# An antibody Fv on the helices and acidic loop of a DUF4298 protein

The surface covered by this binder consisted of helical stretches and a loop between them. Aromatic side chains lay along the helices, and acidic ones were scattered throughout. It belonged to a DUF4298 domain-containing protein from Neocallimastigaceae, and the sequence here may be just one domain of that protein.

Target: MTDEKIKRIERIKKMEEKLDDVTPKIRAFEVSLNNMKKLYEDMKILSEYYSNEWKKDFVADEEGEIPKDLKRGVLGEDTLYDLFCDYYQIGDDMKELSEKIKALK

Starting antibody Fv: VH: EVQLVESGGGLVQPGGSLRLSCAASGYSVRRLSVNWVRQAPGKGLEWMGWINAYESGTIYADSVKGRFTFSLDTSKSTAYLQMNSLRAEDTAVYYCARPLYPRVLEYWGQGTLVTVSS VL: DIQMTQSPSSLSASVGDRVTITCKASQNIYTMLAWYQQKPGKAPKALIYSASTLLSGVPYRFSGSGSGTDFTLTISSLQPEDFATYYCQQAYRRPLTFGQGTKVEIK

Co-folded model of the target and the binder:
């Protein structure tokens, strides 16, 4: 077997390994990206709640007016705030990624 | 009305320990949370960390991590700052503060002075 | 960590002057910025959150503007009680970080 044939086989093996690695990651990202597109309206609803009613409900909970057995994680001190910050960061990260992908051409 | 009062400051030798208290009053404190901020003489403000009993969250700034410990006693509406292995650069007025809007510190105590000197 | 840089470091102004203080973040913090006033020997007092929203009881001569990395605190007509040091603080990510301060002196 010639050195050229050996080099070709090794090149193909390495590229096949890279293909096998990236393909499932791209498919998983496509699913996640579609889910992110769908949740915008829910984020808008949460944002409007945060701007208008959240503080009153937070104070009511501090004053003991909320039933003890009601699940109310949304009234966590930083819960919605952290979620919005993470959401904004995702937007900036996607913009940066888009620029990298365009550069690959 | 929300009020915060720090106490426990004083003079301490390098390598020593000191415990500060932050007593909170003027509201129901089921979800007591406290930010600690310090200010060296003639210098700016430095956030040192945050503790929240309800969310079981504690975050330390890198400058104090491993040497300082935050704790809460919700039955007394009091936060504590345990300072160990004190250094001269820890000399500062120490404030406890609580947000009205997340991460915006509306309620501050009067501060307590810690002096670390031989 | 997000670095906050204020300018100027100090200024002198007369009563009635319009005063402008700027604050720059080392990265995008959207509108998540607060302004504080501190008088000698006193704890800081929050003035503004979300870059432009005044806290209750803060005089309307104070205003804030900006988004992203560049922010401004304005005092439209300086009063004698406005002699203080002013700090900006980013509220986007922990650790919370402050600008180095701007001392406002009244002539």
């Amino acid at each position: 077997m010639t050195d050229e044939k050996i080099k070709r086989i090794e090149r193909i093996k390495k590229m096949e390994e890279k293909l096998d690695d990236v393909t499932p990651k791209i498919r998983a990202f496509e699913v996640s990206l579609n889910n992110m597109k769908k949740l915008y309206e829910d984020m808008k609803i949460l944002s409007e709640y945060y701007s208008n009613e959240w503080k009153k409900d937070f104070v009511a909970d501090e004053e003991g007016e909320i039933p003890k057995d009601l699940k109310r994680g949304v009234l966590g001190e930083d819960t919605l705030y952290d979620l919005f910050c993470d959401y904004y960061q995702i937007g900036d990260d996607m913009k940066e990624l888009s620029e990298k992908i365009k550069a690959l051409k | 009305e929300v009020q915060l009062v720090e106490s426990g400051g004083g003079l301490v030798q390098p390598g020593g320990s000191l415990r500060l208290s932050c007593a909170a009053s003027g509201y129901s404190v089921r979800r007591l949370s406290v930010n600690w901020v310090r200010q060296a003489p003639g210098k700016g403000l430095e956030w040192m960390g945050w503790i929240n009993a309800y969310e079981s969250g504690t975050i330390y700034a890198d400058s104090v991590k491993g040497r300082f410990t935050f704790s809460l006693d919700t039955s007394k509406s009091t936060a504590y700052l345990q300072m160990n292995s004190l250094r001269a650069e820890d000399t500062a007025v120490y404030y406890c503060a609580r947000p009205l809007y997340p991460r915006v510190l509306e309620y501050w105590g009067q501060g307590t002075l810690v002096t670390v000197s031989s | 960590d997000i670095q906050m840089t204020q300018s100027p470091s100090s200024l002198s102004a007369s009563v009635g002057d319009r005063v402008t203080i700027t604050c720059k973040a080392s990265q995008n913090i959207y509108t998540m910025l607060a302004w504080y006033q501190q008088k000698p020997g006193k704890a800081p007092k929050a003035l503004i959150y979300s870059a432009s929203t005044l806290l209750s009881g803060v005089p309307y001569r104070f205003s804030g503007s900006g988004s992203g990395t560049d922010f401004t605190l304005t005092i439209s007509s300086l009063q004698p009680e406005d002699f203080a040091t002013y700090y900006c603080q980013q509220a986007y990510r922990r650790p919370l970080t402050f600008g180095q301060g701007t001392k406002v002196e009244i002539k």

All structures and outcomes were computed, not measured, so every effect on binding is a model's prediction. H: and L: mark the binder's heavy and light chains, and residues without a prefix are the target's. Numbering runs sequentially along each chain. Each candidate was compared with the parent sequence, the best design up to that point.

## Both sides of the interface

We began with H:Arg31→Lys + L:Tyr30→Ile + L:Met32→Glu + L:Tyr92→Arg, which the calculation strongly disfavored. In CDR-H1, H:Arg31 had formed a salt bridge with Asp61, rested against Phe58 and hydrogen-bonded to the Leu75 backbone. The light-chain residues had covered the helix bearing Tyr81, Cys85 and Tyr88. Glutamate in place of the well-packed methionine was a plausible liability, but the candidate could not be placed reliably, and no single change could be blamed.

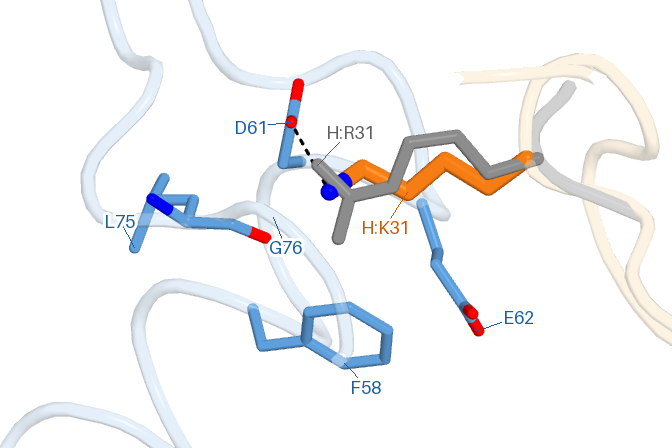
H:Arg31→Lys, with the old side chain in gray, the new in orange, and target residues including Phe58, Asp61 and Leu75 in blue. Only one of the repeated predictions is pictured each time, with dashes for its possible hydrogen bonds; the text follows the consensus of the predictions, so the two can differ.

The calculation was indifferent to L:Tyr92→Phe alone. Removing the hydroxyl from this CDR-L3 residue cost its hydrogen bonds to Gln89 and the Cys85 backbone, while the ring stayed against Cys85. Those bonds appeared dispensable, and the parent sequence was unchanged.

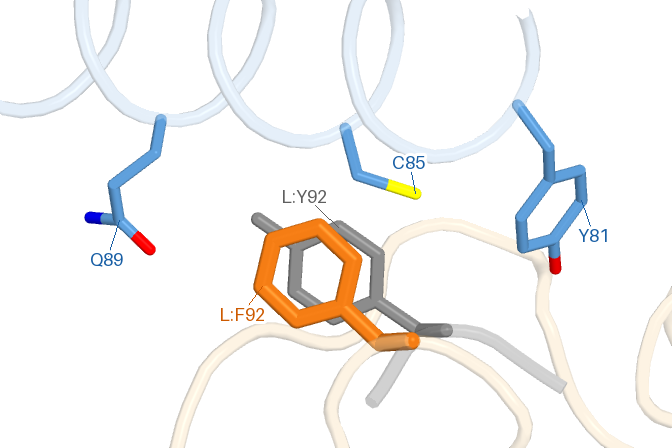
L:Tyr92→Phe beside Tyr81, Cys85 and Gln89.

H:Ser33→Asp, in CDR-H1, was disfavored. Serine had hydrogen-bonded to Glu77 in the target's loop, whereas aspartate put one negative charge beside another. The salt bridge from H:Arg103 to Asp78 also disappeared. Repulsion probably unsettled this part of the interface.

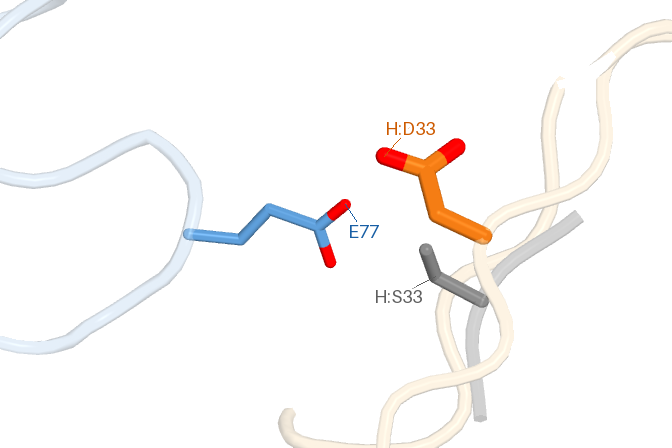
H:Ser33→Asp beside Glu77.

## CDR-H3 and the light-chain loops

H:Pro102→Phe was favored by the calculation and became the parent sequence. Proline, in CDR-H3, had packed only against Tyr81. Phenylalanine reached Tyr50 as well and formed a backbone hydrogen bond to it, while neighboring H:Tyr101 gained packing on Trp54 and Lys55. Unlike proline, phenylalanine has a backbone NH to donate, so both ring and main chain may have helped.

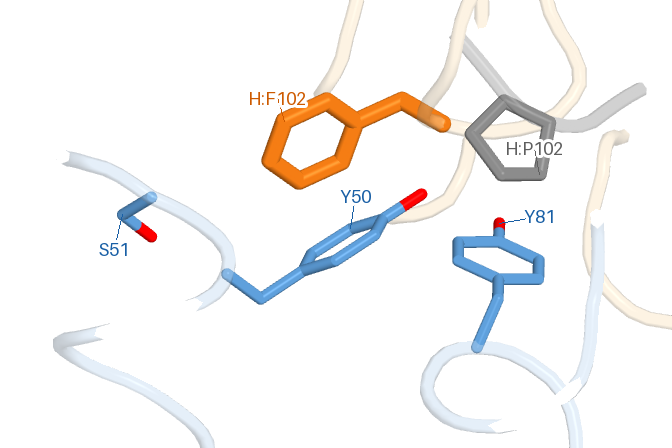
H:Pro102→Phe near Tyr50, Ser51 and Tyr81, with the old binder laid onto the new pose.

For H:Tyr101→Pro + L:Tyr92→Phe, the calculation showed no real preference, and the pair was set aside. Proline packed against Tyr50, Trp54 and Lys55 just as tyrosine had, and the light-chain change again removed the bond to Gln89. Apparently H:101 did not need to be aromatic.

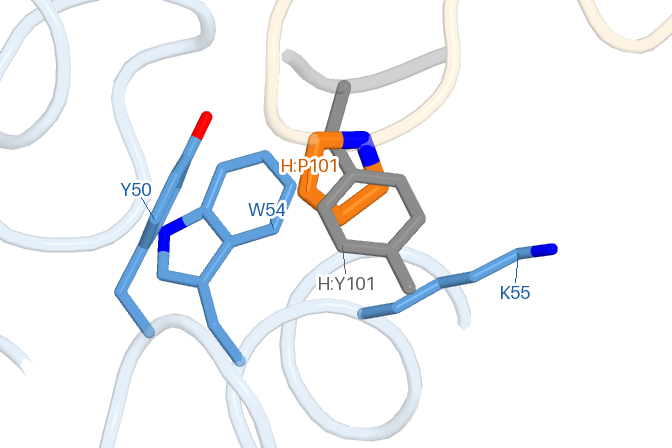
H:Tyr101→Pro against Tyr50, Trp54 and Lys55.

H:Tyr54→Leu + L:Tyr30→Phe + L:Tyr92→Arg + L:Arg93→Gly came out level with the parent sequence, which stayed. Neither residue at H:54, in CDR-H2, made lasting contact. In CDR-L1, phenylalanine lost tyrosine's hydrogen bonds but packed against Tyr88 and Gln89. In CDR-L3, L:Arg92 preserved the contacts with Cys85 and Gln89, and glycine gave up the salt bridge to Asp86. A new bridge from L:Arg94 to Glu77 may have offset the losses.

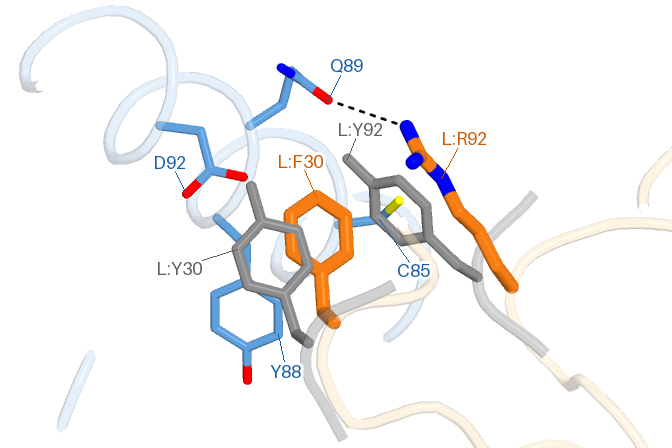
L:Tyr30→Phe + L:Tyr92→Arg along Cys85, Tyr88, Gln89 and Asp92.

## H:101 and the Tyr50 helix

The calculation disfavored H:Tyr101→Lys. Lysine retained the packing on Tyr50 and Trp54 and bonded to the Ser51 backbone, but lost touch with Lys55. A positive charge may have been poorly suited to an aromatic patch that already carried a lysine.

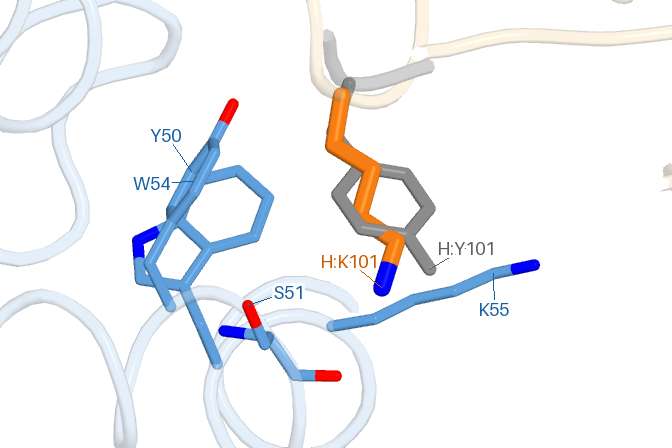
H:Tyr101→Lys among Tyr50, Ser51, Trp54 and Lys55.

H:Tyr101→Gln + L:Tyr92→Phe was favored, and both changes were carried forward. Glutamine packed against Tyr50 and Trp54 and hydrogen-bonded to the Tyr50 backbone, without bringing a charge. L:Phe92 kept only its Cys85 packing. Since that change had been neutral before, glutamine was the likelier source of the gain, although it was not tried alone.

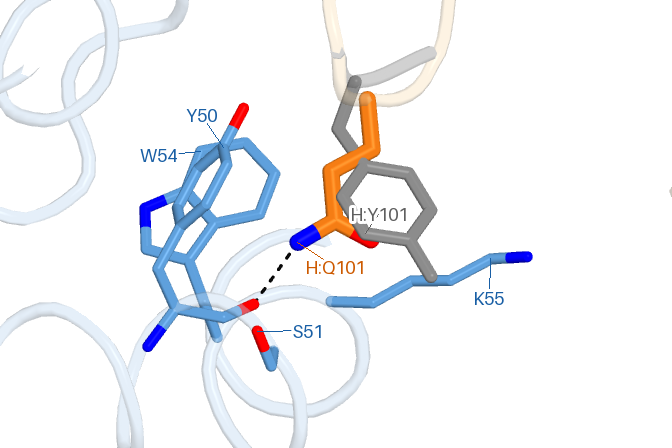
H:Tyr101→Gln among Tyr50, Ser51, Trp54 and Lys55.

From this new parent sequence, H:Gln101→Ile was disfavored by the calculation. Isoleucine still touched Tyr50 but lost both the hydrogen bond and the Trp54 packing. Its branched, nonpolar side chain seemed a poorer fit, which supported a role for glutamine itself.

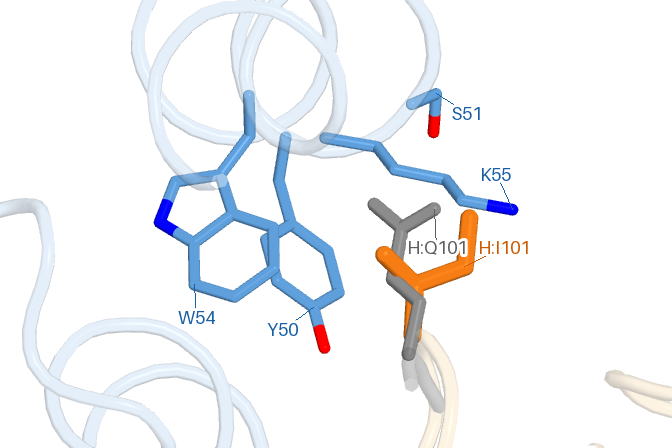
H:Gln101→Ile among Tyr50, Ser51, Trp54 and Lys55.

## The acidic patches and the aromatic center

The calculation also disfavored H:Arg31→Ala + L:Arg93→Thr. Alanine merely packed against Glu62, giving up arginine's contacts with Phe58, Asp61 and Leu75. Threonine lost the Asp86 salt bridge. New contacts, including a bridge from H:Glu106 to Lys55, evidently did not compensate. An earlier candidate had lost L:Arg93 without net harm, so suspicion fell mainly on H:31, though neither change was isolated.

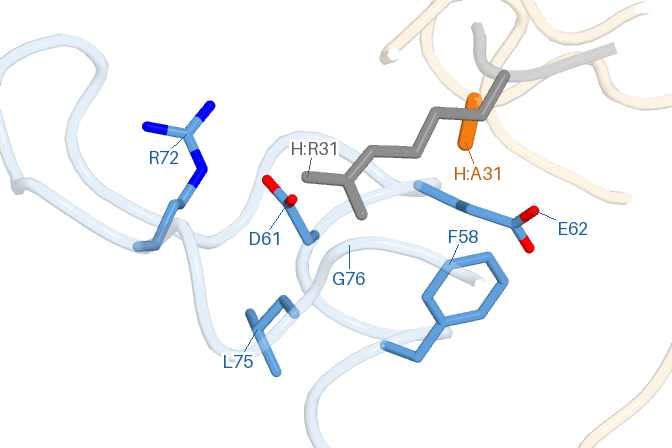
H:Arg31→Ala near Phe58, Asp61, Glu62 and Leu75.

H:Phe102→Ile was disfavored relative to the parent sequence. Isoleucine kept the Tyr81 packing but lost both the packing and the backbone bond with Tyr50, leaving much the contacts proline had made. Isoleucine has a backbone NH too, so the aromatic ring was probably what held the loop against Tyr50.

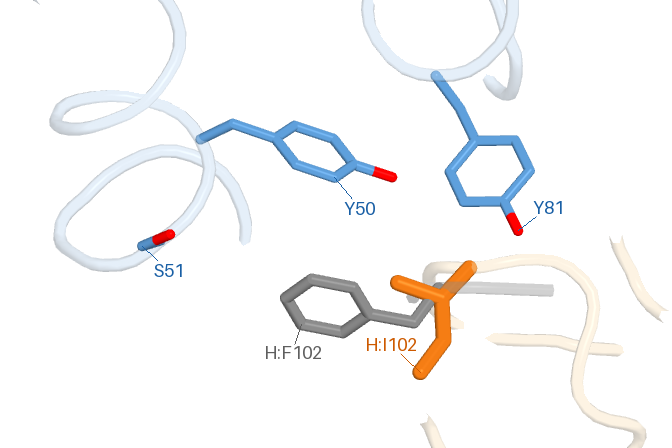
H:Phe102→Ile near Tyr50, Ser51 and Tyr81.

H:Asn52→Asp + H:Leu100→Gly + H:Gln101→Arg + L:Phe92→Lys was heavily disfavored, and the model found no trustworthy arrangement for the complex. Aspartate replaced a hydrogen-bond partner of Glu77 in CDR-H2, and glycine removed a side chain that had lain against Lys55 and Phe58. Positive charges replaced the residues touching Tyr50 and Cys85. The aspartate and arginine recalled earlier setbacks at H:33 and H:101, but their separate effects remained unknown.

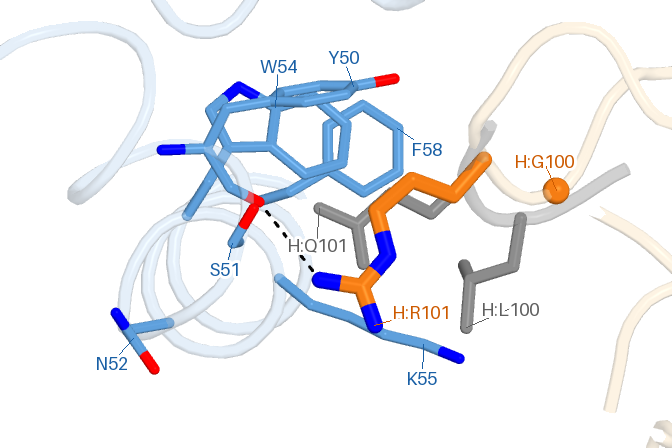
H:Gln101→Arg + H:Leu100→Gly near Tyr50, Trp54, Lys55 and Phe58.

H:Tyr27→Asp + H:Arg98→Lys was neither favored nor disfavored, and was not kept. The CDR-H1 tyrosine had only grazed Glu62, and aspartate sat near the like-charged Glu63. At the base of CDR-H3, lysine failed to maintain arginine's salt bridge with Glu62. H:Arg31 took up a bridge to that residue, perhaps cushioning the loss.

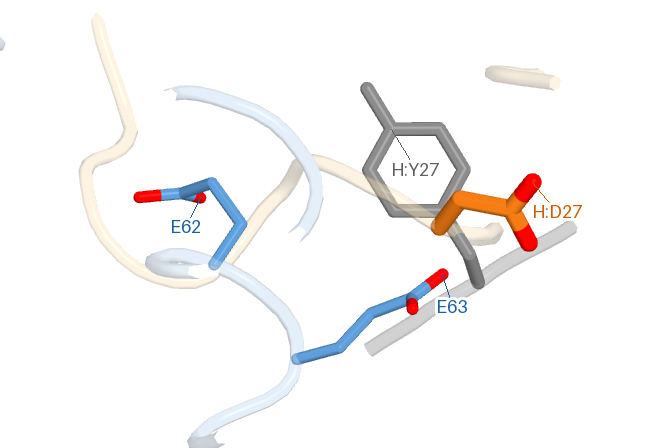
H:Tyr27→Asp beside Glu62 and Glu63.

With H:Asn52→His + H:Leu100→Trp, the calculation again saw little difference, so the parent sequence stood. Histidine preserved the hydrogen bond to Glu77 and added packing there. Tryptophan covered Lys55 and Phe58 and extended to Val59. There was room for larger residues, but the extra contact brought no predicted gain.

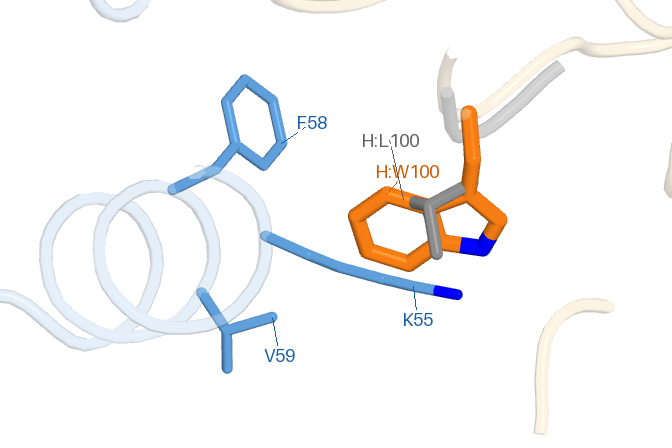
H:Leu100→Trp against Lys55, Phe58 and Val59.

## CDR-H3 together with CDR-L1

The calculation strongly disfavored H:Leu100→Thr + H:Phe102→Leu + L:Tyr30→Thr + L:Arg94→Asn. These changes replaced the packing partner of Phe58, the rings facing Tyr50 and Tyr88, and a CDR-L3 charge paired with Asp78. No dependable binding geometry emerged. Weakening several anchors at once was a reasonable explanation, but their shares could not be separated.

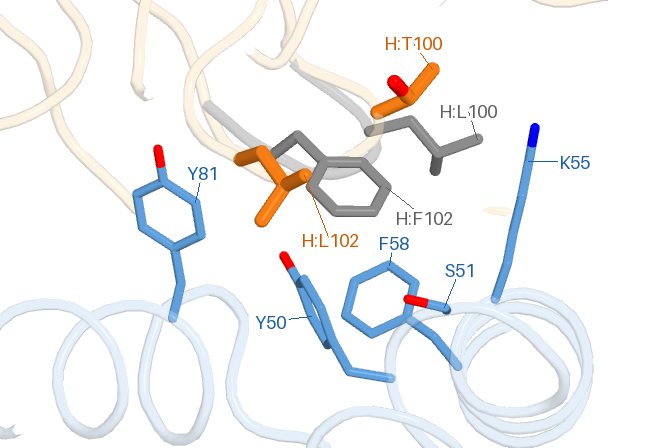
H:Phe102→Leu + H:Leu100→Thr near Tyr50, Lys55, Phe58 and Tyr81, with the variant laid onto the earlier design's pose.

H:Arg98→Tyr + L:Tyr30→Leu was also disfavored by a wide margin. H:Tyr98 lost the Glu62 salt bridge and only brushed Phe58. L:Leu30 still packed against Tyr88 but lost the bonds to its backbone and to Asp92. Similar losses had been tolerated separately in other candidates, so the contacts did not fully explain so large a drop.

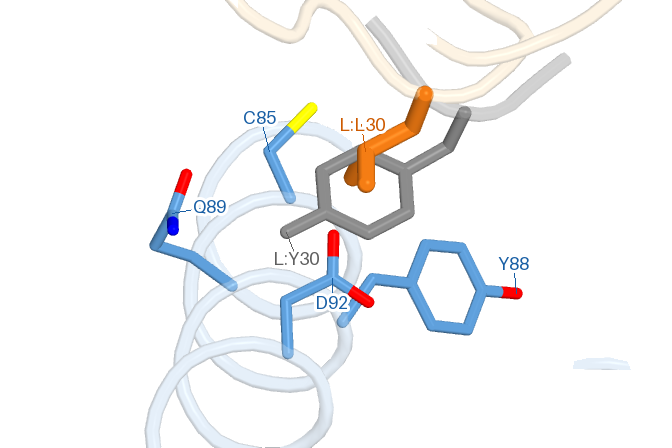
L:Tyr30→Leu near Cys85, Tyr88, Gln89 and Asp92.

H:Pro99→Ala + H:Leu100→Val + L:Tyr30→His + L:Arg94→Lys was favored by the calculation and became the parent sequence. Alanine, like proline, scarcely reached Glu77, and valine kept Phe58 while releasing Lys55. Histidine, a ring that can also hydrogen-bond, retained the Tyr88 packing and the Asp92 bond. Lysine preserved the Asp78 salt bridge.

Elsewhere, H:Arg30 gained a bridge to Asp61, H:Trp50 bonded to Glu77, and L:Met32 returned to Tyr81 as H:Phe102 left it. The gain may have come from this resettling, and it could be credited only to the set as a whole.

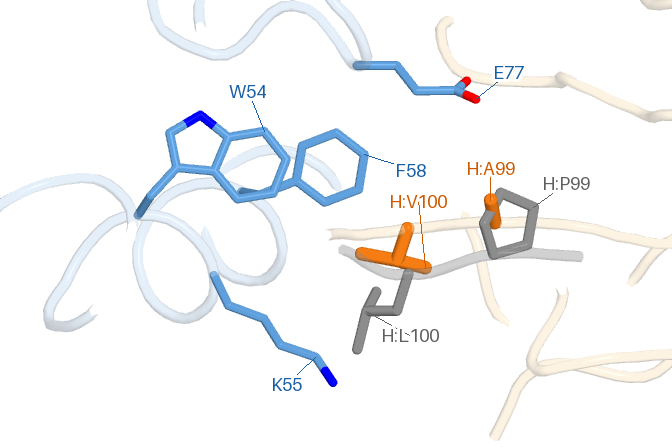
H:Leu100→Val + H:Pro99→Ala near Trp54, Lys55, Phe58 and Glu77.

## The edge around Arg72

H:Arg30→Asp + H:Tyr54→Phe left the calculation essentially unmoved and was not adopted. In CDR-H1, aspartate gave up the Asp61 salt bridge but also ended arginine's like-charge approach to Arg72. Phenylalanine kept the packing on Gly76 and reached Arg72, while H:Arg98 gained a bridge to Glu77. Gains and losses may have canceled.

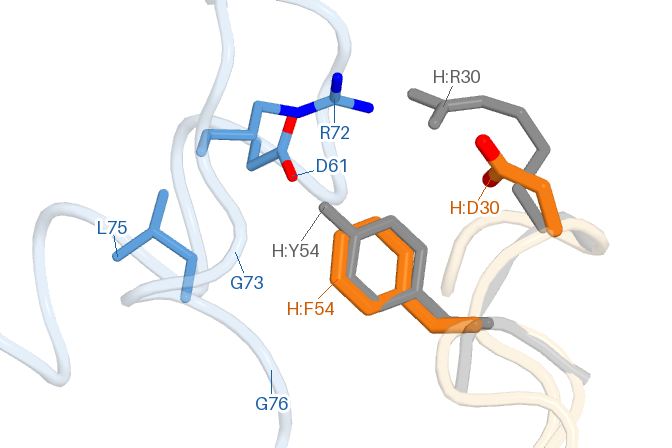
H:Arg30→Asp + H:Tyr54→Phe near Asp61, Arg72 and Gly76.

## What this target wants from a binder

The best design carried H:Pro99→Ala + H:Leu100→Val + H:Tyr101→Gln + H:Pro102→Phe + L:Tyr30→His + L:Tyr92→Phe + L:Arg94→Lys. The calculation strongly favored it over the start and modelled its interface with confidence.

Final Fv: VH: EVQLVESGGGLVQPGGSLRLSCAASGYSVRRLSVNWVRQAPGKGLEWMGWINAYESGTIYADSVKGRFTFSLDTSKSTAYLQMNSLRAEDTAVYYCARAVQFRVLEYWGQGTLVTVSS VL: DIQMTQSPSSLSASVGDRVTITCKASQNIHTMLAWYQQKPGKAPKALIYSASTLLSGVPYRFSGSGSGTDFTLTISSLQPEDFATYYCQQAFRKPLTFGQGTKVEIK

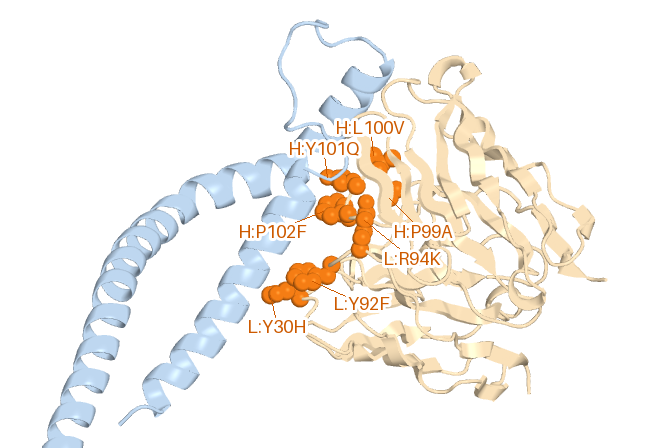
The final complex, with the target in pale blue, the binder in pale orange, and side chains that differ from the start as orange spheres.

The clearest preferences lay in CDR-H3. The predictions favored an aromatic ring at H:102 against Tyr50, and an uncharged glutamine at H:101 that could pack on Trp54 and bond to the Tyr50 backbone. Beside them, Phe58 accepted hydrophobic residues of quite different sizes at H:100.

Around that center, the favored designs met acidic residues with positive ones: H:Arg31 at Asp61, H:Arg98 at Glu62, H:Arg103 at Asp78 and Asp82, L:Arg93 at Asp86, and lysine or arginine at L:94 against Asp78. Some of these bridges could be lost when others formed. Glu77 was served by neutral hydrogen-bond donors at H:33, H:50 and H:52. Along the helix from Tyr81 to Asp92, the favored designs kept methionine at L:32 and rings at L:30 and L:92, though L:92 needed no hydroxyl.

The predictions argued against a negative charge at H:33 beside Glu77, lysine or isoleucine at H:101, and loss of the ring at H:102. Less certainly, because the changes came in groups, they also argued against replacing H:Arg31, putting an aliphatic residue at L:30, or stripping several anchors at once.